# Reading a Binder's Interface: Changes Against a CheY-like Chemotaxis Protein

The target is a CheY-like chemotaxis protein from Gammaproteobacteria, possibly a single domain of a longer chain. Proteins of the CheY family relay signals that steer bacterial swimming. Everything below, structures and outcomes alike, was computed; none of it was measured in an assay.

Target sequence: MQQTPFRIATIQDDSEDNRLLARIFARDEFDVSSFETPRELIQYMRIQPVPHCVITDLTIKKSSGVELIEKIRHNTRWKDVPILVLAKSVSKQELIELNRLKINSYIVKPYQPPRLFSDVLKLLGLEVVTEKKAVKRKVLKH

Starting binder, a 63-residue minibinder: MSEEEEESEEEYIRRQKEQIRKQLYKLKRSGDDEGLAALFAAVQDMPPRVREFFRELFDELLQ

Predicted complex (target, then binder):
Amino acid sequence: MQQTPFRIATIQDDSEDNRLLARIFARDEFDVSSFETPRELIQYMRIQPVPHCVITDLTIKKSSGVELIEKIRHNTRWKDVPILVLAKSVSKQELIELNRLKINSYIVKPYQPPRLFSDVLKLLGLEVVTEKKAVKRKVLKH
Amino acid sequence: MSEEEEESEEEYIRRQKEQIRKQLYKLKRSGDDEGLAALFAAVQDMPPRVREFFRELFDELLQ
């Protein structure tokens, strides 16, 4: 039985962007840990259990989100954690690296909060089935 | 009147693989990086077998 919240780690260099993510998942089912730098997440990785999902920006101030993802994928405990990437744009070279690093989801900014929420649920093995499928079935039956 | 409107999972996967191959090749040839990023994002909504096919094909064509 699931008795603890799903843990989500978010990394964006803007504290307001991180606060938006936390508000999107402000429900008893989720526990959001927010980081503004790769260093903060790396320190967290040393002592904390693996989160159920990581949401990271591709650019984190003067750091590369690709480099952070590499460190996650090379960490023995965290190597298979689901990762969702947020970016305004992605170069061809970055796409090649993201593909090699087996990221799980990618959203172009600006994003709609319901879409981000739905995508994270899919990564967690959950889905927003009732509302969307109910609407779809009603239309298709006509 | 009942109709066979459902595509089997195997047929869906095959069709998606064919469409992805065509689109990826076209985007590579044209140098359309925005289209490439959009395809990359769209594939994430697809079944695991399609995503694995895409990842391998992407590596093959863009390495």

The site on the target combines a greasy patch with a charged rim. L95, I96 and L98 lie on a helix with K92 and N99; K102, I103 and N104 form a loop; S105 and Y106 lie on a strand. R115, D119 and K122 add charge from other helices.

The starting binder met this surface with helices 3 and 4. From helix 3, F40 lay against target L95, L98, N99, I103 and Y106, while A37 touched L95, A41 touched Y106, Q44 touched S105, and D45 formed salt bridges with R115 and K122. From helix 4, F58 covered L95, I96 and N99, L62 met I96, D59 hydrogen-bonded to N99, and R55 contacted N99 and K102. This design was the first baseline. Each mutant below was compared with the best design so far.

## 1. D59T/Q63L

This mutant changed D59, in helix 4, to threonine and Q63, at the chain's end, to leucine. It was predicted to be tolerated, with essentially no change, and the baseline stayed. Both D59 and T59 hydrogen-bonded to target N99, probably because threonine, though uncharged, is still polar. L63 settled against target I96, which Q63 had only grazed, but this added contact brought no predicted gain.

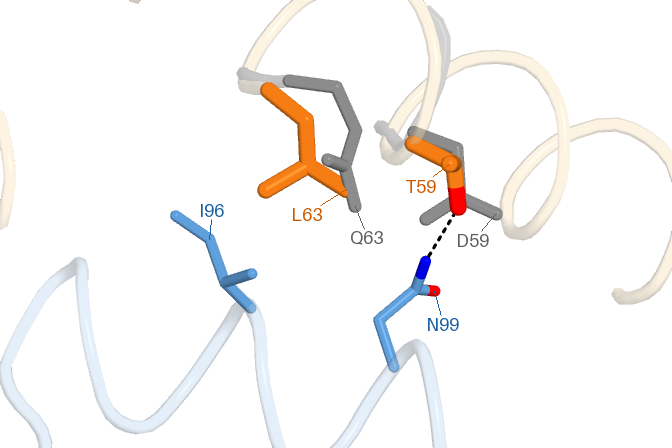
D59T and Q63L near target I96 and N99, with the old side chains in gray, the new ones in orange and the target's residues in blue. The close-ups each come from a single predicted structure, whose polar contacts are dashed; the text follows the consensus of the predictions, so the two can differ.

## 2. F40W/Q44D

Two helix 3 residues changed here: F40 to tryptophan and Q44 to aspartate. The modelled interaction got weaker, so the baseline was kept. F40 had filled the greasy patch around target L95, L98, I103 and Y106, and Q44 had rested on S105. The mutant could not be placed reliably, so its new contacts are unknown. Tryptophan's greater bulk may have suited the patch poorly, but the added charge at 44 could equally be responsible.

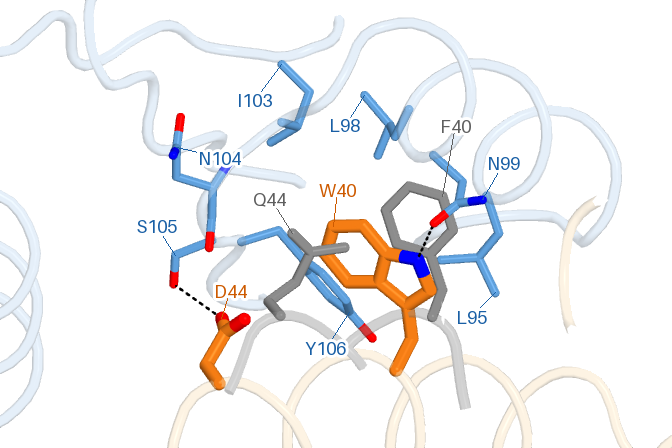
F40W and Q44D near target L95, L98, N99, I103, N104, S105 and Y106.

## 3. Q44M/R55Y

Q44, in helix 3, became methionine, and R55, in helix 4, became tyrosine. The pair was predicted to be strongly damaging and was not carried forward. In the baseline, Q44 touched target S105, while R55 lay against N99 and K102 and hydrogen-bonded to N99 through its backbone. No trustworthy placement emerged for the mutant. R55Y removed a long, charged side chain, a possible cause, but the two changes cannot be separated here.

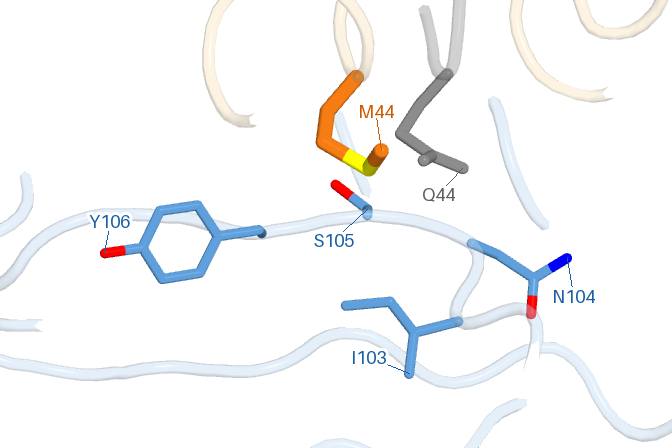
Q44M near target I103, N104, S105 and Y106.

## 4. F54Q/F58L

In helix 4, F54 became glutamine and F58 became leucine. A large predicted loss followed, and the baseline remained in place. F58 had covered target L95, I96 and N99, whereas F54 had only brushed N99. The mutant's position was too uncertain to show what replaced those contacts. Trading an aromatic ring for a polar side chain at 54 may have hurt, although F58L could also have contributed.

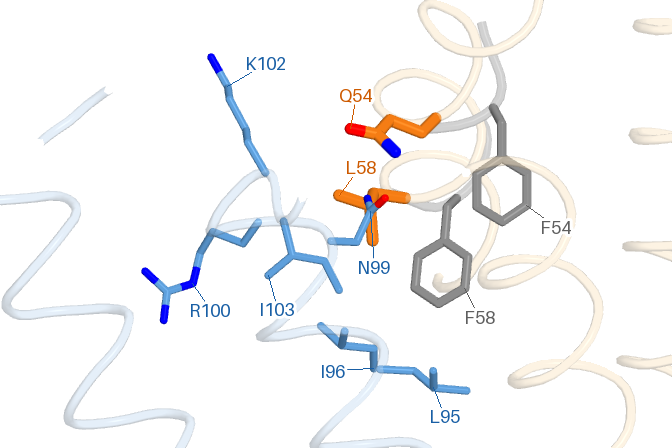
F54Q and F58L, laid onto the earlier design's pose, near target L95, I96, N99, R100, K102 and I103.

## 5. Q44M/F58M

This mutant put methionine at 44, in helix 3, and at 58, in helix 4. The modelled interaction got stronger, and the mutant became the new baseline. M44 kept the contact with target S105. M58 held on to N99 but gave up the contacts F58 had made with L95 and I96, so the contacts do not explain the gain. The result does suggest that Q44M was not enough by itself to ruin mutant 3, though position 58 differed there.

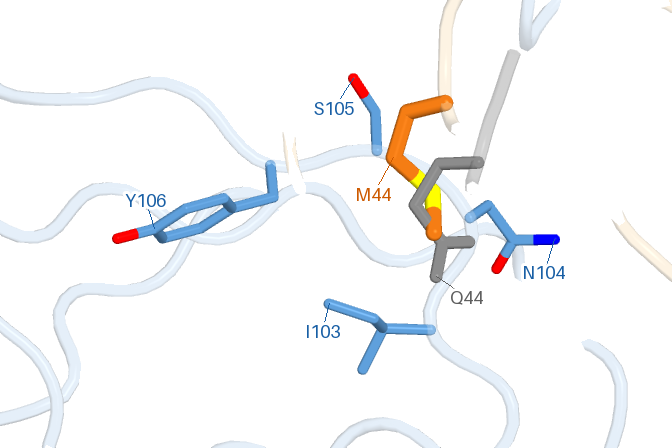
Q44M near target I103, N104, S105 and Y106.

## 6. E4V/M58I

E4, in helix 1, became valine, and M58, in helix 4, became isoleucine. The outcome was level with the baseline, which stayed. E4 lost its salt bridge to target R137, while I58 reached L95 and I96 as well as N99. The binder also shifted: D33 exchanged its contact with K92 for contacts with V90 and S91, and F40 moved off N99. The greasy contacts gained may have offset the charge pair lost.

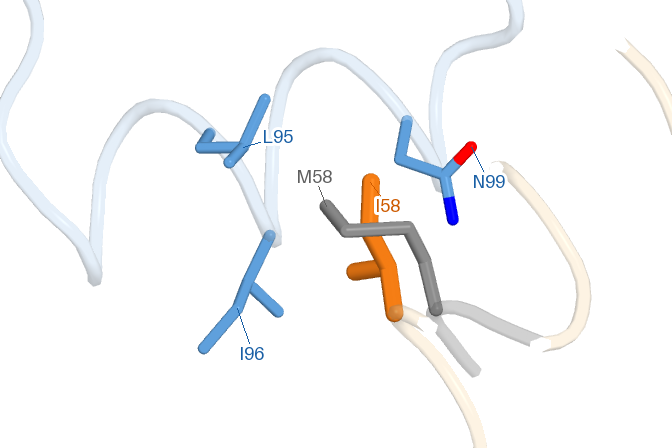
M58I near target L95, I96 and N99.

## 7. E5Q/A41P

Here E5, in helix 1, became glutamine and A41, in helix 3, became proline. The mutant was predicted to be severely damaging, and the baseline was retained. E5 had no lasting contact with the target; A41 rested on Y106. The model offered no dependable placement for the mutant. Proline fits poorly inside a helix because it cannot make the usual backbone hydrogen bond, so A41P is the likelier culprit, though it was not tested alone.

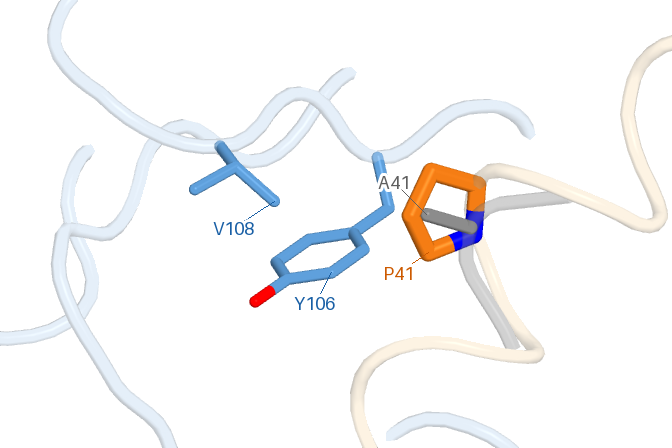
A41P, laid onto the earlier design's pose, near target Y106 and V108.

## 8. R55D/M58R

Two helix 4 residues changed: R55 to aspartate and M58 to arginine. This brought a predicted loss, and the baseline held. D55 gave up the contacts with target N99 and K102 and only grazed N104. R58 made new ones, hydrogen-bonding to N99 and to the backbone of K102 and I103, in a binder that now sat differently. Aspartate is much shorter than arginine, which may explain the contacts lost at 55; the new polar contacts evidently did not compensate.

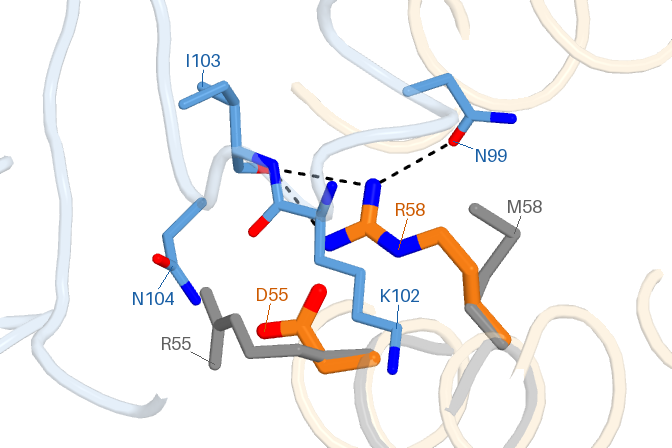
R55D and M58R, with the old binder laid onto the new pose, near target N99, K102, I103 and N104.

## 9. E6K/D45S

E6, in helix 1, became lysine, and D45, in helix 3, became serine. The mutant was predicted to be tolerated, about equal to the baseline, which was not replaced. K6 lost E6's contact with target K136. S45 lost the salt bridge to R115, but it also ended the closeness of two negative charges, D45 and target D119. Those two effects may have roughly cancelled.

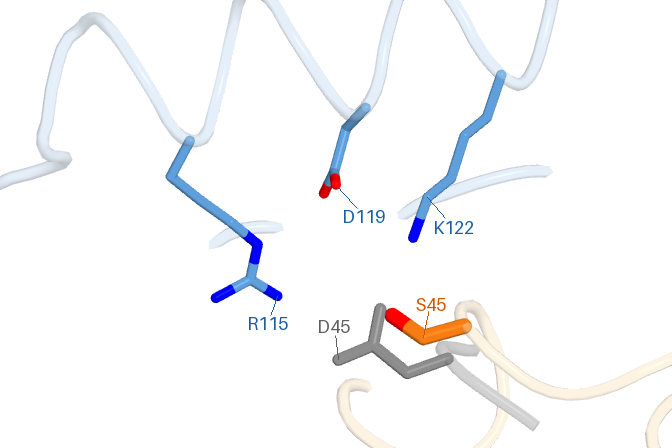
D45S near target R115, D119 and K122.

## 10. M46E/L62F

M46, in a loop, became glutamate, and L62, in helix 4, became phenylalanine. The pair was predicted to be advantageous and became the new baseline. Neither M46 nor E46 had a steady contact with the target. L62 had touched I96; F62 touched both I96 and K92, and the binder shifted slightly in place. The larger side chain probably covered more of the target, but a share of the gain from M46E cannot be excluded.

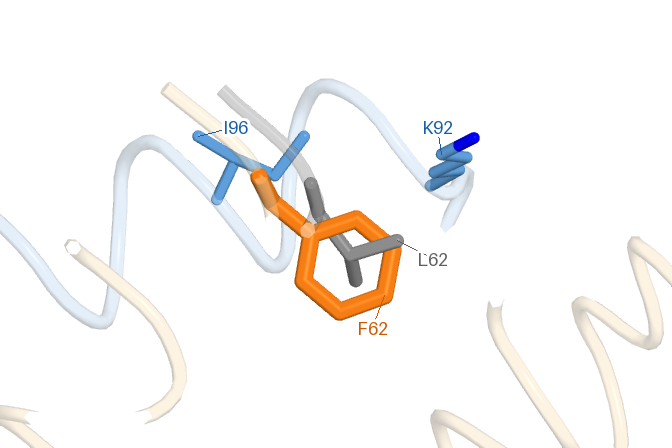
L62F near target K92 and I96.

## 11. E9Q/A37H

This mutant changed E9, in helix 2, to glutamine and A37, in helix 3, to histidine. It scored no real change, and the baseline stood. Position 9 made no steady contact before or after. A37 had only grazed target L95 and Y106, whereas H37 lay against V90, L95 and Y106 and hydrogen-bonded to Y106; M58 also gained L95. Why these additions brought no predicted gain is not clear from the contacts.

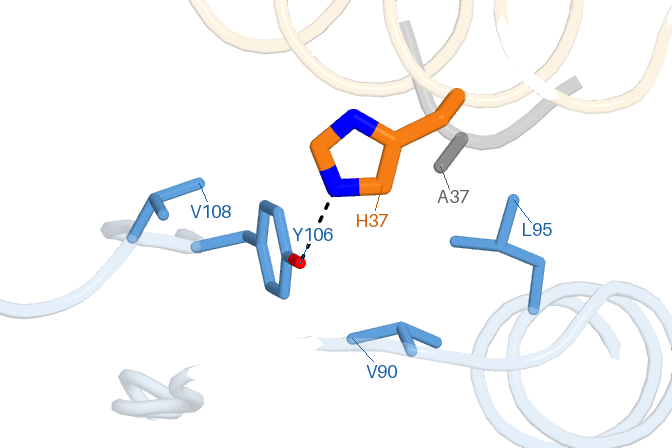
A37H near target V90, L95, Y106 and V108.

## 12. S2N/R55T

S2, in helix 1, became asparagine, and R55, in helix 4, became threonine. The modelled interaction got weaker, and the baseline was kept. Position 2 had no steady contact in either design. T55 preserved the backbone hydrogen bond to target N99 and still touched that residue, but the contact with K102 was gone. Threonine's shorter side chain probably could not reach it.

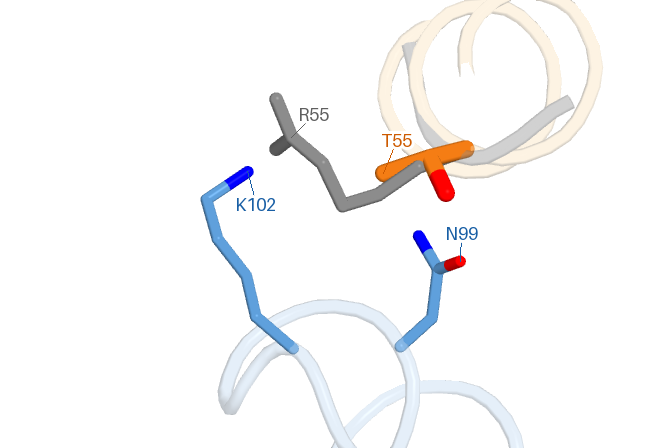
R55T near target N99 and K102.

## 13. E5L/F62P

E5, in helix 1, became leucine, and F62, in helix 4, became proline. A large predicted loss resulted, leaving the baseline unchanged. L5 made only faint contact with target K136 and V139. P62 merely grazed K92 and I96, where F62 had lain firmly, and the binder shifted. Proline is smaller than phenylalanine and lacks its aromatic ring, which may account for the weaker contact.

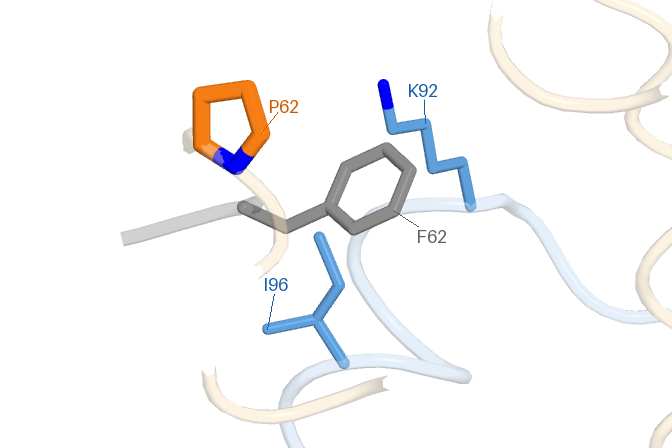
F62P near target K92 and I96.

## 14. E4R/Y12F

E4, in helix 1, became arginine, and Y12, in helix 2, became phenylalanine. The prediction barely moved, and the baseline continued. Position 4 had no steady contact in the baseline and gained none, despite its reversed charge. Y12 had only brushed target R137, and F12 lost even that. With so little contact at stake, a neutral result is unsurprising.

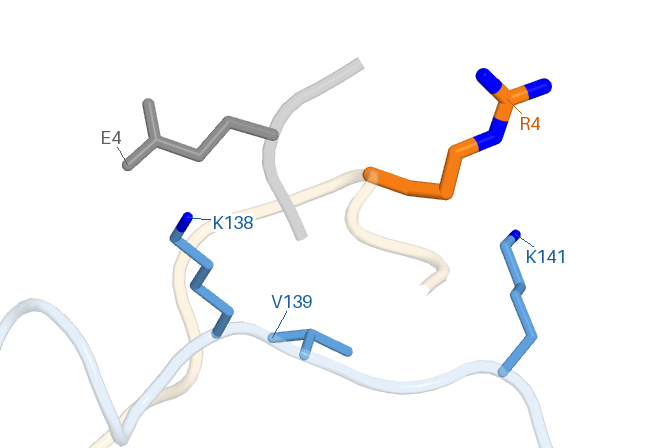
E4R near target K138, V139 and K141.

## 15. L36N/M58I

L36, in helix 3, became asparagine, and M58, in helix 4, became isoleucine. The mutant was predicted to be damaging and was set aside. L36 had rested on target L95; N36 instead touched V90 and hydrogen-bonded to its backbone. I58 gained L95 and I96, but the binder shifted, F40 lost N99 and R55 lost K102. M58I had been tolerated alongside E4V in an earlier baseline, so suspicion falls on L36N, perhaps because polar asparagine is a poor match for greasy L95.

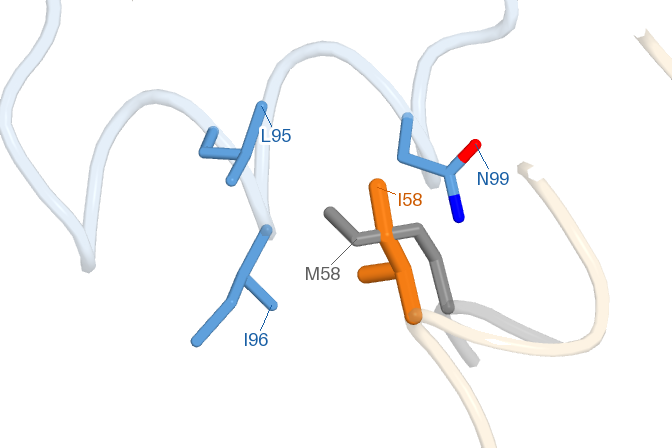
M58I near target L95, I96 and N99.

## 16. A37E/V43A

Both changes fell in helix 3: A37 to glutamate and V43 to alanine. The modelled interaction got stronger, and this mutant became the new baseline. E37 lay against target V90, L95 and Y106 and hydrogen-bonded to Y106, while M58 regained L95. Position 43 had no steady contact before or after. H37 had made the same contacts without a gain, so contacts alone do not explain the difference, and V43A may have contributed.

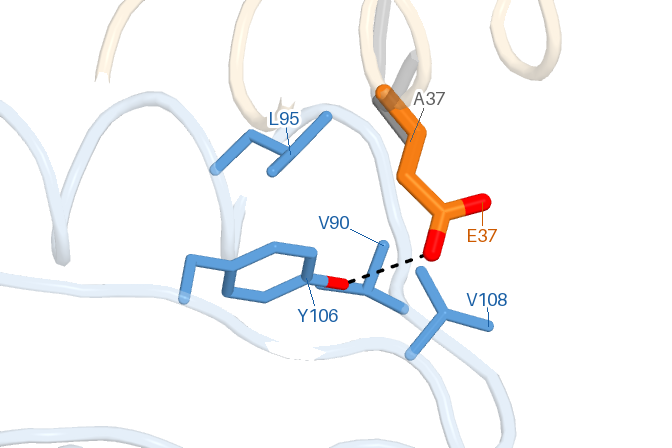
A37E near target V90, L95, Y106 and V108.

## 17. F54L/R55K

In helix 4, F54 became leucine and R55 became lysine. The pair was predicted to be highly damaging, so the baseline was retained. F54 had scarcely met target N99, while R55 had contacted N99 and K102. No reliable placement was found for the mutant. Lysine keeps arginine's positive charge, so loss of charge cannot be the reason; the loss of the ring at 54 may be, but the pair leaves this open.

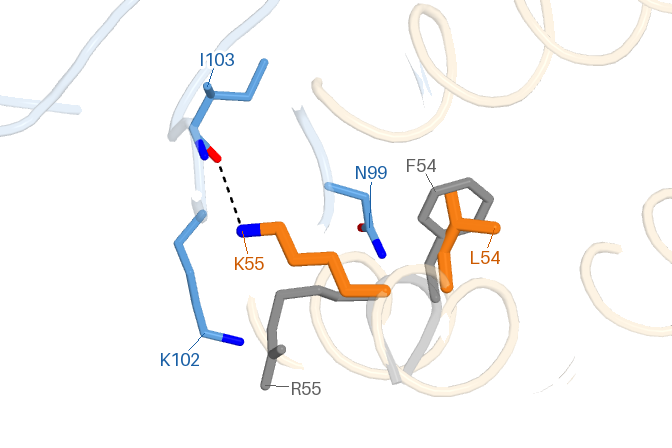
F54L and R55K near target N99, K102 and I103.

## 18. Q16A/Q19I

Q16 and Q19, both in helix 2, became alanine and isoleucine. The result was neutral, and the baseline stayed. Neither position had a steady contact with the target before or after, which fits the lack of any predicted effect.

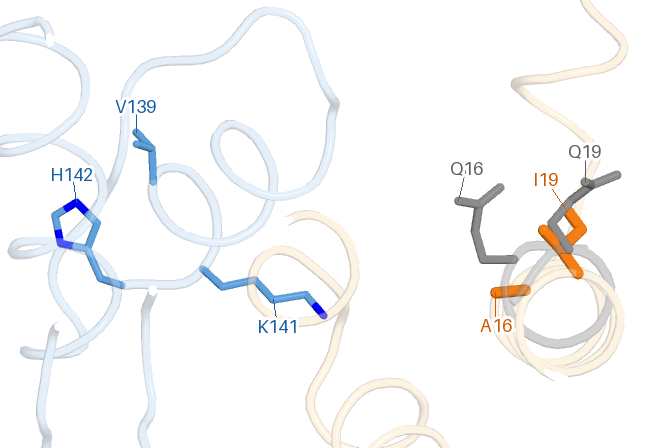
Q16A and Q19I near target V139, K141 and H142.

## The final design

The best design overall was mutant 16, which carried A37E, V43A, Q44M, M46E, F58M and L62F. Its modelled interaction was far stronger than the starting design's, and its interface was predicted with confidence.

Final binder: MSEEEEESEEEYIRRQKEQIRKQLYKLKRSGDDEGLEALFAAAMDEPPRVREFFRELMDELFQ

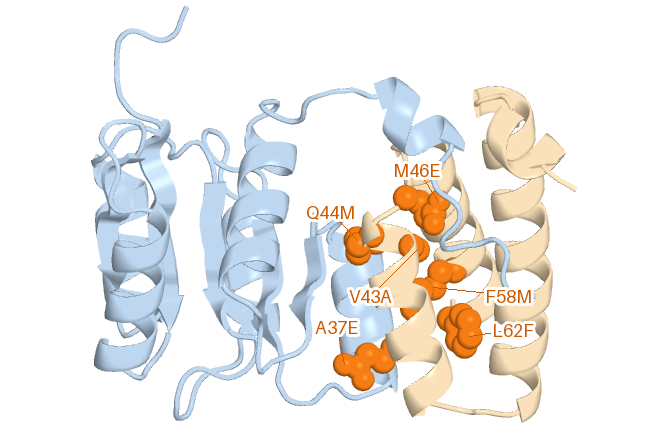
The whole final complex, with the target in pale blue, the binder in pale orange and the side chains that differ from the start shown as orange spheres.

## What this target wants from a binder

The predictions favor a greasy core on helices 3 and 4, set against target L95, I96, I103 and Y106. F40 anchors it, and the one replacement tried, tryptophan, came out worse alongside Q44D. L36 is best left greasy, as far as a paired change can show. Position 58 accepts methionine, and isoleucine was tolerated once; leucine and arginine appeared only in losing pairs. At 62, phenylalanine is favored for its reach across I96 and K92.

Around that core, R55 looks valuable beside N99 and K102: tyrosine, aspartate, threonine and lysine all appeared in weaker mutants, though never alone. F54 also seems worth keeping despite its slight contact with the target. Position 37 favors glutamate, which can hydrogen-bond to Y106, while 44 accepts methionine against S105. Polar residues suit 59, where aspartate and threonine both bonded to N99, and D45 appears replaceable.

The predictions warn most clearly against proline in helices 3 and 4. Changes in helices 1 and 2, far from the core, mostly mattered little.